Mutations in a nanobody against a DUF3906 domain protein

The target was a DUF3906 domain-containing protein from Thermoactinomycetaceae, possibly one domain of a longer chain. The site comprised one face of a helix and the exposed edge of a neighbouring strand. All structures and binding changes described here were computed predictions rather than experimental observations.

Target sequence: MSRELYLYRLVAEKEPDGSYNVIVLAPTEEKAFEYAEKELERYTIKTPAVKEWVIEEKKRVRQGTGYVLNGSERKENDK

Starting nanobody, 120 residues: EVQLVESGGGLVQAGGSLRLSCAASGFALSDYNAYWYRQAPGKEREWVAAIMTSGIKAYADSVKGRFTISRDNSKNTVYLQMNSLKPEDTAVYYCNVKPPGDDDEANRYWGQGTQVTVSS

Computed backbone of the complex, before any changes:
């Protein structure tokens, strides 16, 4: 039986400030965290100092599944 | 000789708080990634939070902003501070540990669990 996959969006809060949004496909939250760490590590020349990861969003994968990311200072989760 | 013992569970009203402890003996908790999972009756066990050997923390969506994982290496203990508790948080809470970089589930060690019951 194949594992159901979800599209996760995680936020890695780095020091001294700022964050990365990392999007991964994973069957579970623990795997999403593991994959997100590996993806950030692969993407950066020097792995940033991350203090905290939060899984912000999780969606069941269907045709057309995705996230809108605000690349400015305004965040959707400020409400 | 290796033991993880959870404590701090109990009955609490919705909106209340509890602090769970996971005391380790027989090994140095600072050498392990530590996790909290929970299992409600009739449901599968689900991941709640993690704290890495580096001190990096991770949280499930369902508990972000309400739960805080922390570690006190001098007491060889991992904590889960649970605030703004809801009836859906009712579950047996388990801590477990795994060596960093180890993908072998046989090296994951589980505690016995502590019951948390949140009444409305």
């Amino acid at each position: 039986m194949s594992r159901e996959l979800y599209l996760y969006r995680l936020v890695a809060e780095k020091e001294p400030d700022g964050s990365y949004n990392v999007i991964v496909l994973a069957p579970t939250e623990e795997k999403a965290f593991e994959y997100a760490e590996k993806e950030l590590e692969r993407y950066t020349i020097k792995t940033p100092a991350v203090k905290e990861w939060v899984i912000e969003e999780k969606k069941r994968v269907r045709q057309g599944t995705g996230y809108v990311l605000n690349g400015s200072e305004r965040k959707e989760n400020d409400k | 000789e290796v033991q993880l013992v959870e404590s701090g569970g109990g009955l609490v009203q919705a909106g209340g708080s509890l602090r769970l402890s996971c005391a380790a003996s027989g090994f140095a908790l600072s050498d392990y990634n530590a996790y909290w999972y929970r299992q409600a009756p009739g449901k599968e066990r689900e991941w709640v939070a993690a704290i890495m050997t580096s001190g990096i923390k991770a949280y499930a969506d369902s508990v972000k902003g309400r739960f805080t994982i922390s570690r006190d290496n001098s007491k060889n203990t991992v904590y889960l501070q649970m605030n703004s508790l809801k009836p859906e948080d009712t579950a047996v809470y388990y801590c477990n540990v795994k060596p960093p970089g180890d993908d072998d589930e046989a090296n994951r060690y589980w505690g016995q669990g502590t019951q948390v019951t949140v009444s409305s």

Numbering runs sequentially along each chain, without an antibody numbering scheme. At the start, binder K57 and Y59 in CDR2 formed backbone hydrogen bonds with the target strand at W53 and I55. Binder M52 and A58 rested on F33 of the target helix, Y35, Y37 and R108 surrounded target E30, and W47 lay against target E29 and I55. Each round was compared with the parent sequence, the best design up to that point.

Round 1. A58T replaced a CDR2 alanine that sat against target F33 and W53. The prediction was that recognition of the target would deteriorate, and the parent sequence was kept. No reliable binding arrangement emerged, though a hydroxyl group may have been poorly suited to a spot beside two aromatic rings.

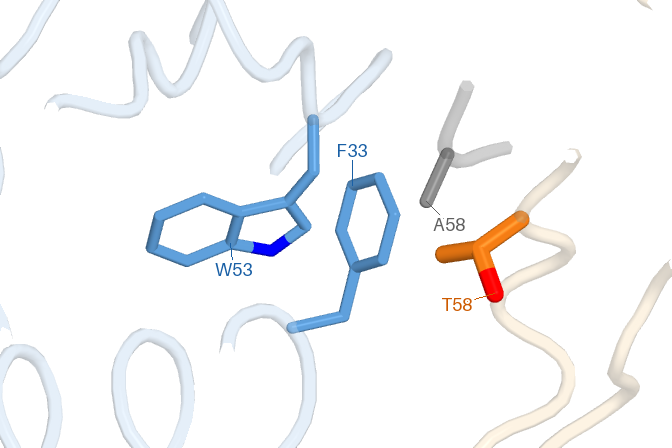
Binder mutation A58T with target F33 and W53, showing the old side chain in gray, the new one in orange and the target residues in blue. Dashes in these pictures mark polar contacts in a single prediction; the text follows the consensus of the predictions, so the two can differ.

Round 2. A58P put proline at the same position, next to target F33 and W53. As a result, predicted affinity decreased, and the mutation was dropped. The variant had no dependable placement on the target. Proline restricts the backbone and could have distorted the stretch between binder residues 57 and 59 that paired with the target strand.

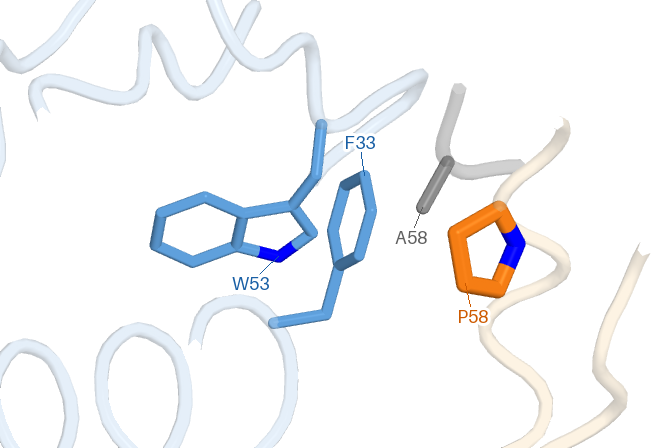
Binder A58P beside target F33 and W53.

Round 3. G55Q and A58L were made together in CDR2, where G55 had no consistent target contact and A58 touched target F33 and W53. This binder underperformed the parent sequence in modelled binding and was set aside. Its position on the target was uncertain, and this round alone could not separate the two mutations.

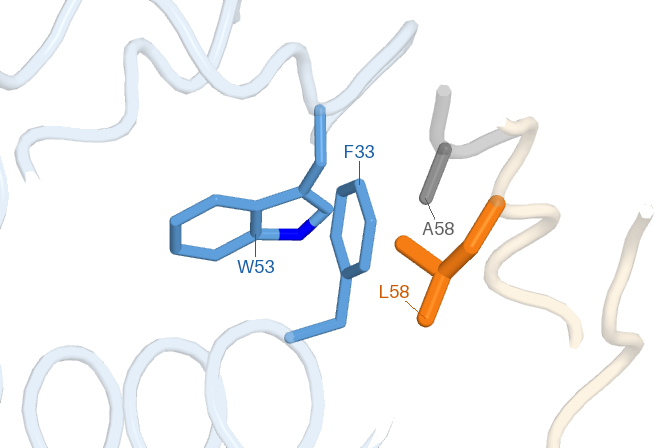
Binder A58L, from the double mutant, with target F33 and W53.

Round 4. A58L was tried alone, again replacing the alanine against target F33 and W53. After this mutation, the binder was expected to hold the target more loosely than the parent sequence, which remained in place. No convincing complex formed in the model. Leucine was therefore unfavorable without G55Q, perhaps because its shape fitted poorly against the rings.

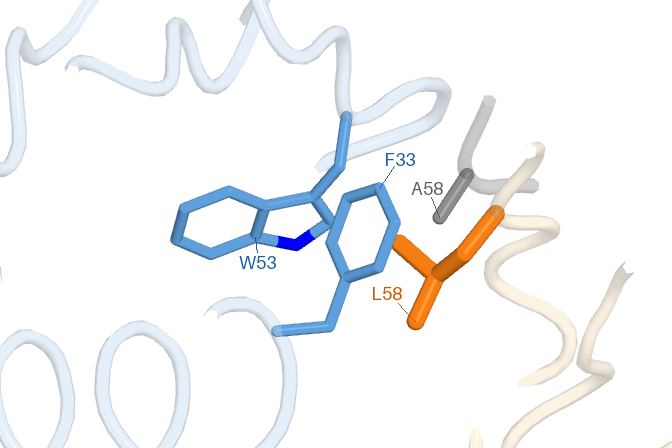
The single binder mutation A58L near target F33 and W53.

Round 5. A58I substituted isoleucine for the alanine that met target F33 and W53. The binder was predicted to bind about equally well, so the parent sequence stayed. I58 kept both contacts and also reached target I55. Since isoleucine and leucine are the same size, shape probably mattered here as well as bulk.

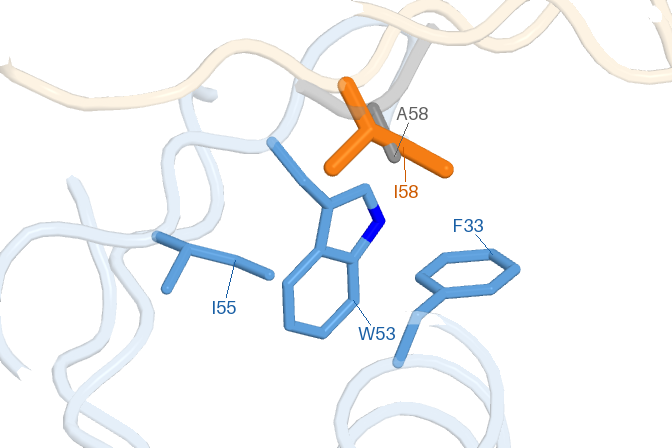
Binder A58I with target F33, W53 and I55.

Round 6. Y35R exchanged a CDR1 tyrosine that leaned on target E30 for arginine. Recognition was predicted to deteriorate, and the tyrosine was retained. Arginine could in principle pair with glutamate, but no trustworthy complex was obtained. The ring's packing may have been worth more than another positive charge where binder R108 already paired with E30.

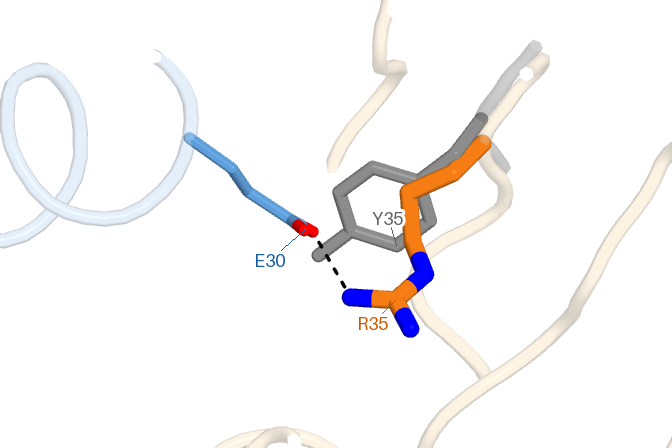
Binder Y35R next to target E30.

Round 7. A50S added a hydroxyl to a CDR2 alanine that only grazed target F33. Computed affinity decreased as a result, and A50 stayed. The binding arrangement became uncertain. So faint a contact did not explain the loss, although a polar group may have been unwelcome near the ring.

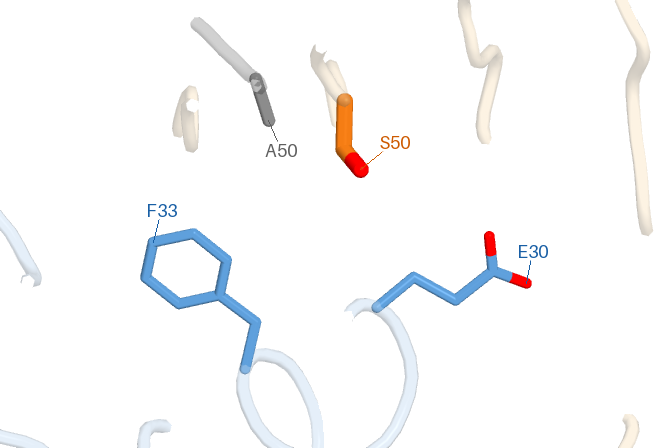
Binder A50S with target E30 and F33.

Round 8. Y59F in CDR2 was combined with P100A in CDR3. Y59 had lain against target E52 and made backbone hydrogen bonds with W53 and I55, while P100 had no lasting target contact. The double mutant outperformed the parent sequence in predicted binding and replaced it. F59 kept the same contacts and A100 gained none, so the contacts did not explain the improvement, and neither mutation could be credited alone.

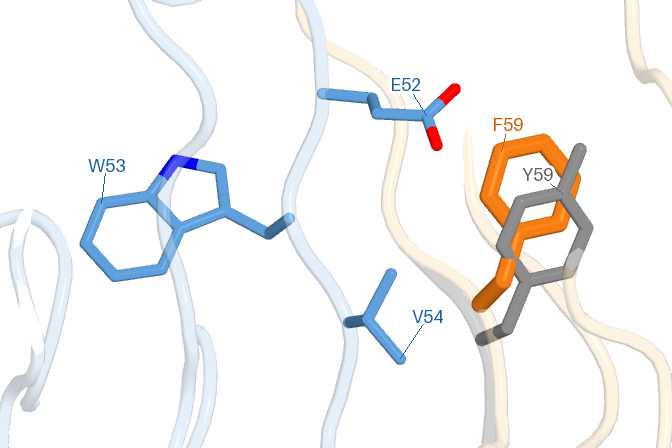
Binder Y59F alongside target E52, W53 and V54.

Round 9. M52V shortened a CDR2 side chain that rested on target F33. Afterwards the binder was expected to hold the target more tightly than the parent sequence, and the mutation was carried forward. V52 still met F33, and binder A50 now packed against it too. The compact valine probably let the ring settle closer to the binder surface.

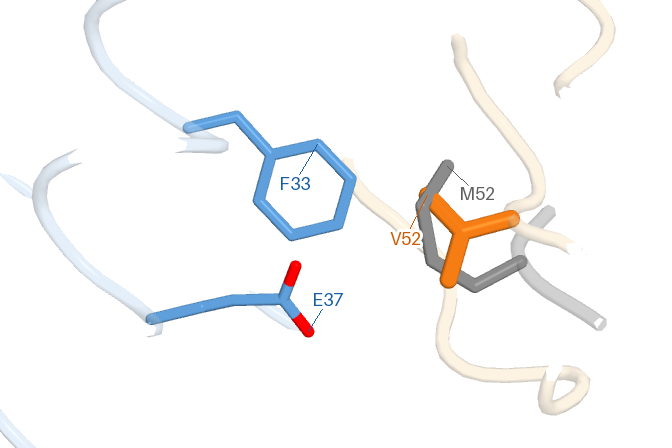
Binder M52V with target F33 and E37.

Round 10. I56Q placed glutamine at a CDR2 position where isoleucine had been touching target F33. This binder was predicted to bind far better and became the parent sequence. Q56 kept the F33 contact, extended to target E37, V50 and W53, and formed a hydrogen bond to the V50 backbone. Its length and neutral amide likely allowed it to pack between helix and strand while satisfying a backbone polar group, which isoleucine's side chain could not do.

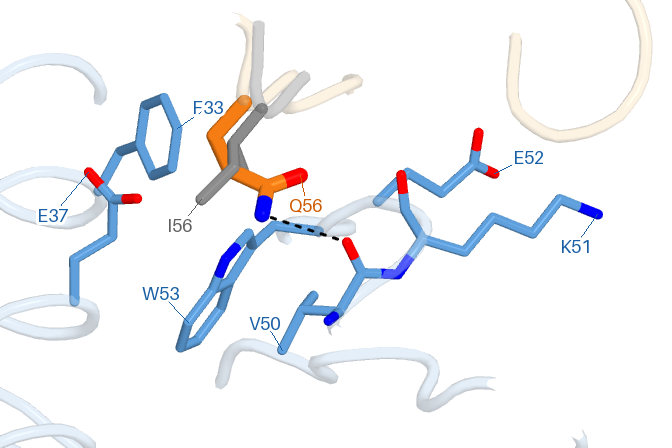
Binder I56Q among target F33, E37, V50, K51, E52 and W53.

Round 11. V52Y and Q56N altered two CDR2 residues. Both had touched target F33, and Q56 had also met E37, V50 and W53, hydrogen bonding to the V50 backbone. Recognition was predicted to deteriorate sharply, and both mutations were discarded. The model found no reliable complex. Tyrosine may have crowded F33, or the shorter asparagine may have fallen short of V50, but neither was tested alone.

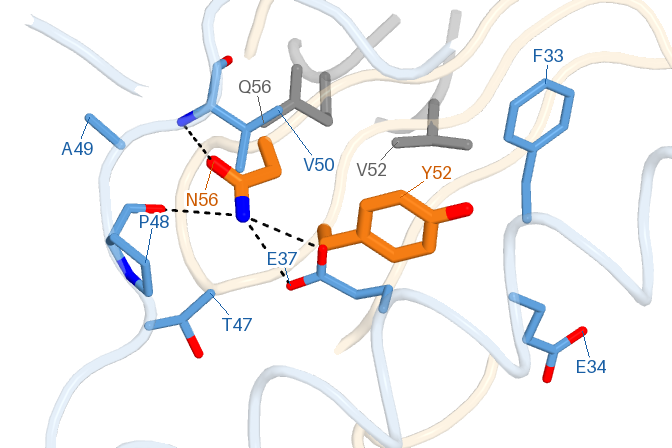
Binder Q56N and V52Y with target F33, E34, E37 and T47 through V50.

Round 12. A58Y introduced a large ring in place of the alanine against target F33 and W53. Predicted affinity fell steeply as a result, leaving the parent sequence unchanged. Y58 touched both residues and hydrogen bonded to target E37, and binder W47 gained contact with F33. However, binder V52 and Q56 lost their hold on F33, and binder E105 came near the similarly charged target E30. The tyrosine apparently made its contacts at the expense of the surrounding fit.

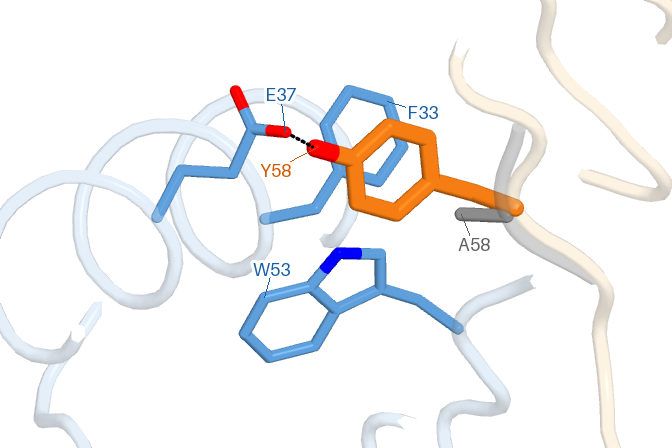
Binder A58Y with target F33, E37 and W53.

Round 13. A58D put a negative charge where alanine met target F33 and W53. This variant fell far short of the parent sequence in computed binding and was not kept. It could not be placed with confidence. Burying a carboxylate against aromatic rings without a compensating partner was probably costly.

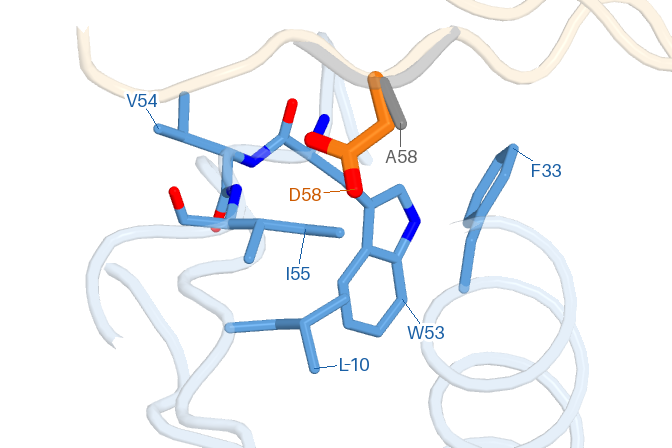
Binder A58D, laid onto the earlier design's pose, with target L10, F33, W53, V54 and I55.

Round 14. Y35R was paired with D103V. Binder Y35 had rested on target E30, while D103 in CDR3 formed a salt bridge with target K31 and sat near the negative E34. After these mutations, the binder was expected to hold the target much more loosely than the parent sequence, and neither was adopted. No dependable arrangement emerged. Valine could not preserve the salt bridge, but Y35R had already been unfavorable alone, so the share due to D103V was unknown.

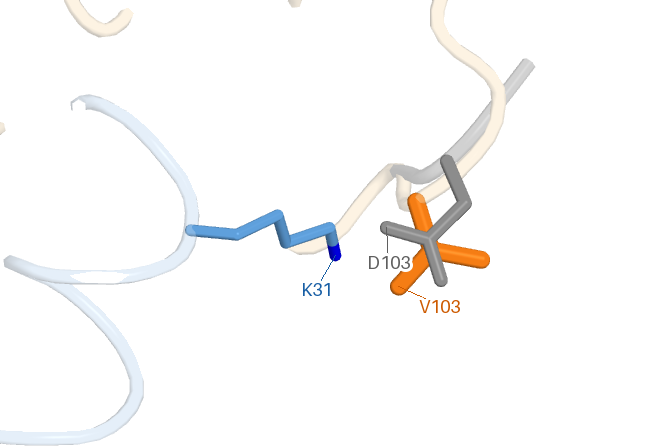
Binder D103V, with the variant laid onto the earlier design's pose, beside target K31.

Round 15. R108Y replaced the CDR3 arginine that formed a salt bridge with target E30. The binder was predicted to bind worse, so R108 was retained. Y108 only brushed E30, and binder K98 came close to target K31, another positive residue. The lost charge pair, possibly with added repulsion, was the likely cause.

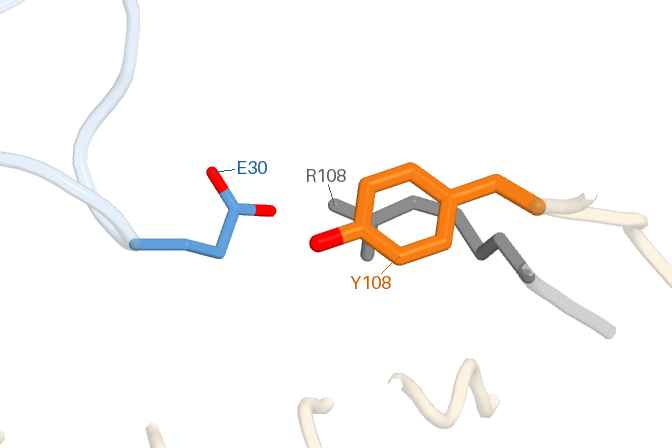
Binder R108Y near target E30, with the old binder laid onto the new pose.

Round 16. Q56E changed the glutamine that contacted target F33, E37, V50 and W53 and hydrogen bonded to the V50 backbone. Recognition was predicted to deteriorate greatly, and Q56 stayed. E56 of the binder hydrogen bonded to target W53, but lost the packing and the V50 bond and lay near the negative E37. With size almost unchanged, the likely causes were charge repulsion and the loss of the amide's hydrogen bond donor.

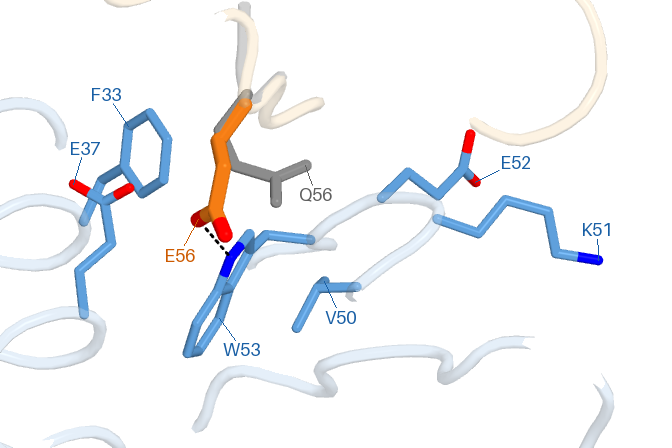
Binder Q56E among target F33, E37, V50, K51, E52 and W53.

The best design came from round 10 and carried M52V, I56Q, Y59F and P100A. It was predicted to bind far better than the starting nanobody, with a confidently modelled interface.

Final sequence: EVQLVESGGGLVQAGGSLRLSCAASGFALSDYNAYWYRQAPGKEREWVAAIVTSGQKAFADSVKGRFTISRDNSKNTVYLQMNSLKPEDTAVYYCNVKPAGDDDEANRYWGQGTQVTVSS

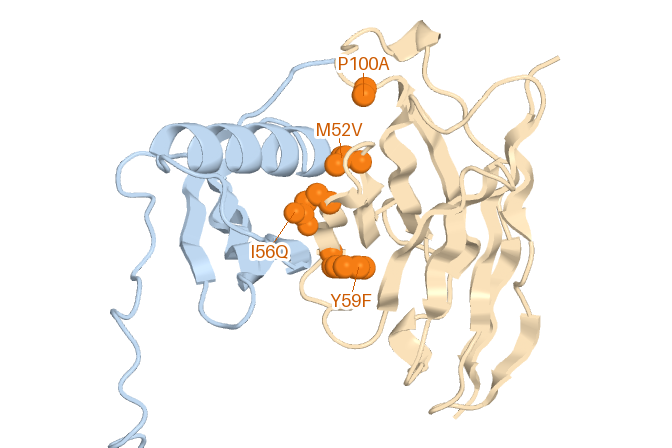
The whole final complex, with the target in pale blue, the binder in pale orange and side chains that differ from the start as orange spheres.

The predictions favored a binder that paired its backbone with target W53 and I55, through residues 57 and 59, and fitted closely around target F33. That fit was best served by compact nonpolar side chains: alanine at binder position 50, valine at 52 and alanine at 58. Isoleucine was tolerated at 58 in the starting design, whereas threonine, proline, leucine, tyrosine and aspartate were all disfavored there. The largest predicted gain came from glutamine at binder position 56, a long, neutral side chain able to hydrogen bond to the target V50 backbone.

Around target E30, the predictions favored keeping binder Y35 for packing and R108 for the salt bridge, with Y37 supplying a hydrogen bond. Binder W47 against target E29 and I55, D61 against the I55 backbone, and the salt bridges from binder K64 to target E56 and binder D103 to target K31 completed the modelled interface, although none was tested in isolation. The changes to avoid, by these predictions, were a negative charge at binder 56 or 58, serine at 50, arginine at 35, and added bulk that displaced neighbouring binder residues from target F33.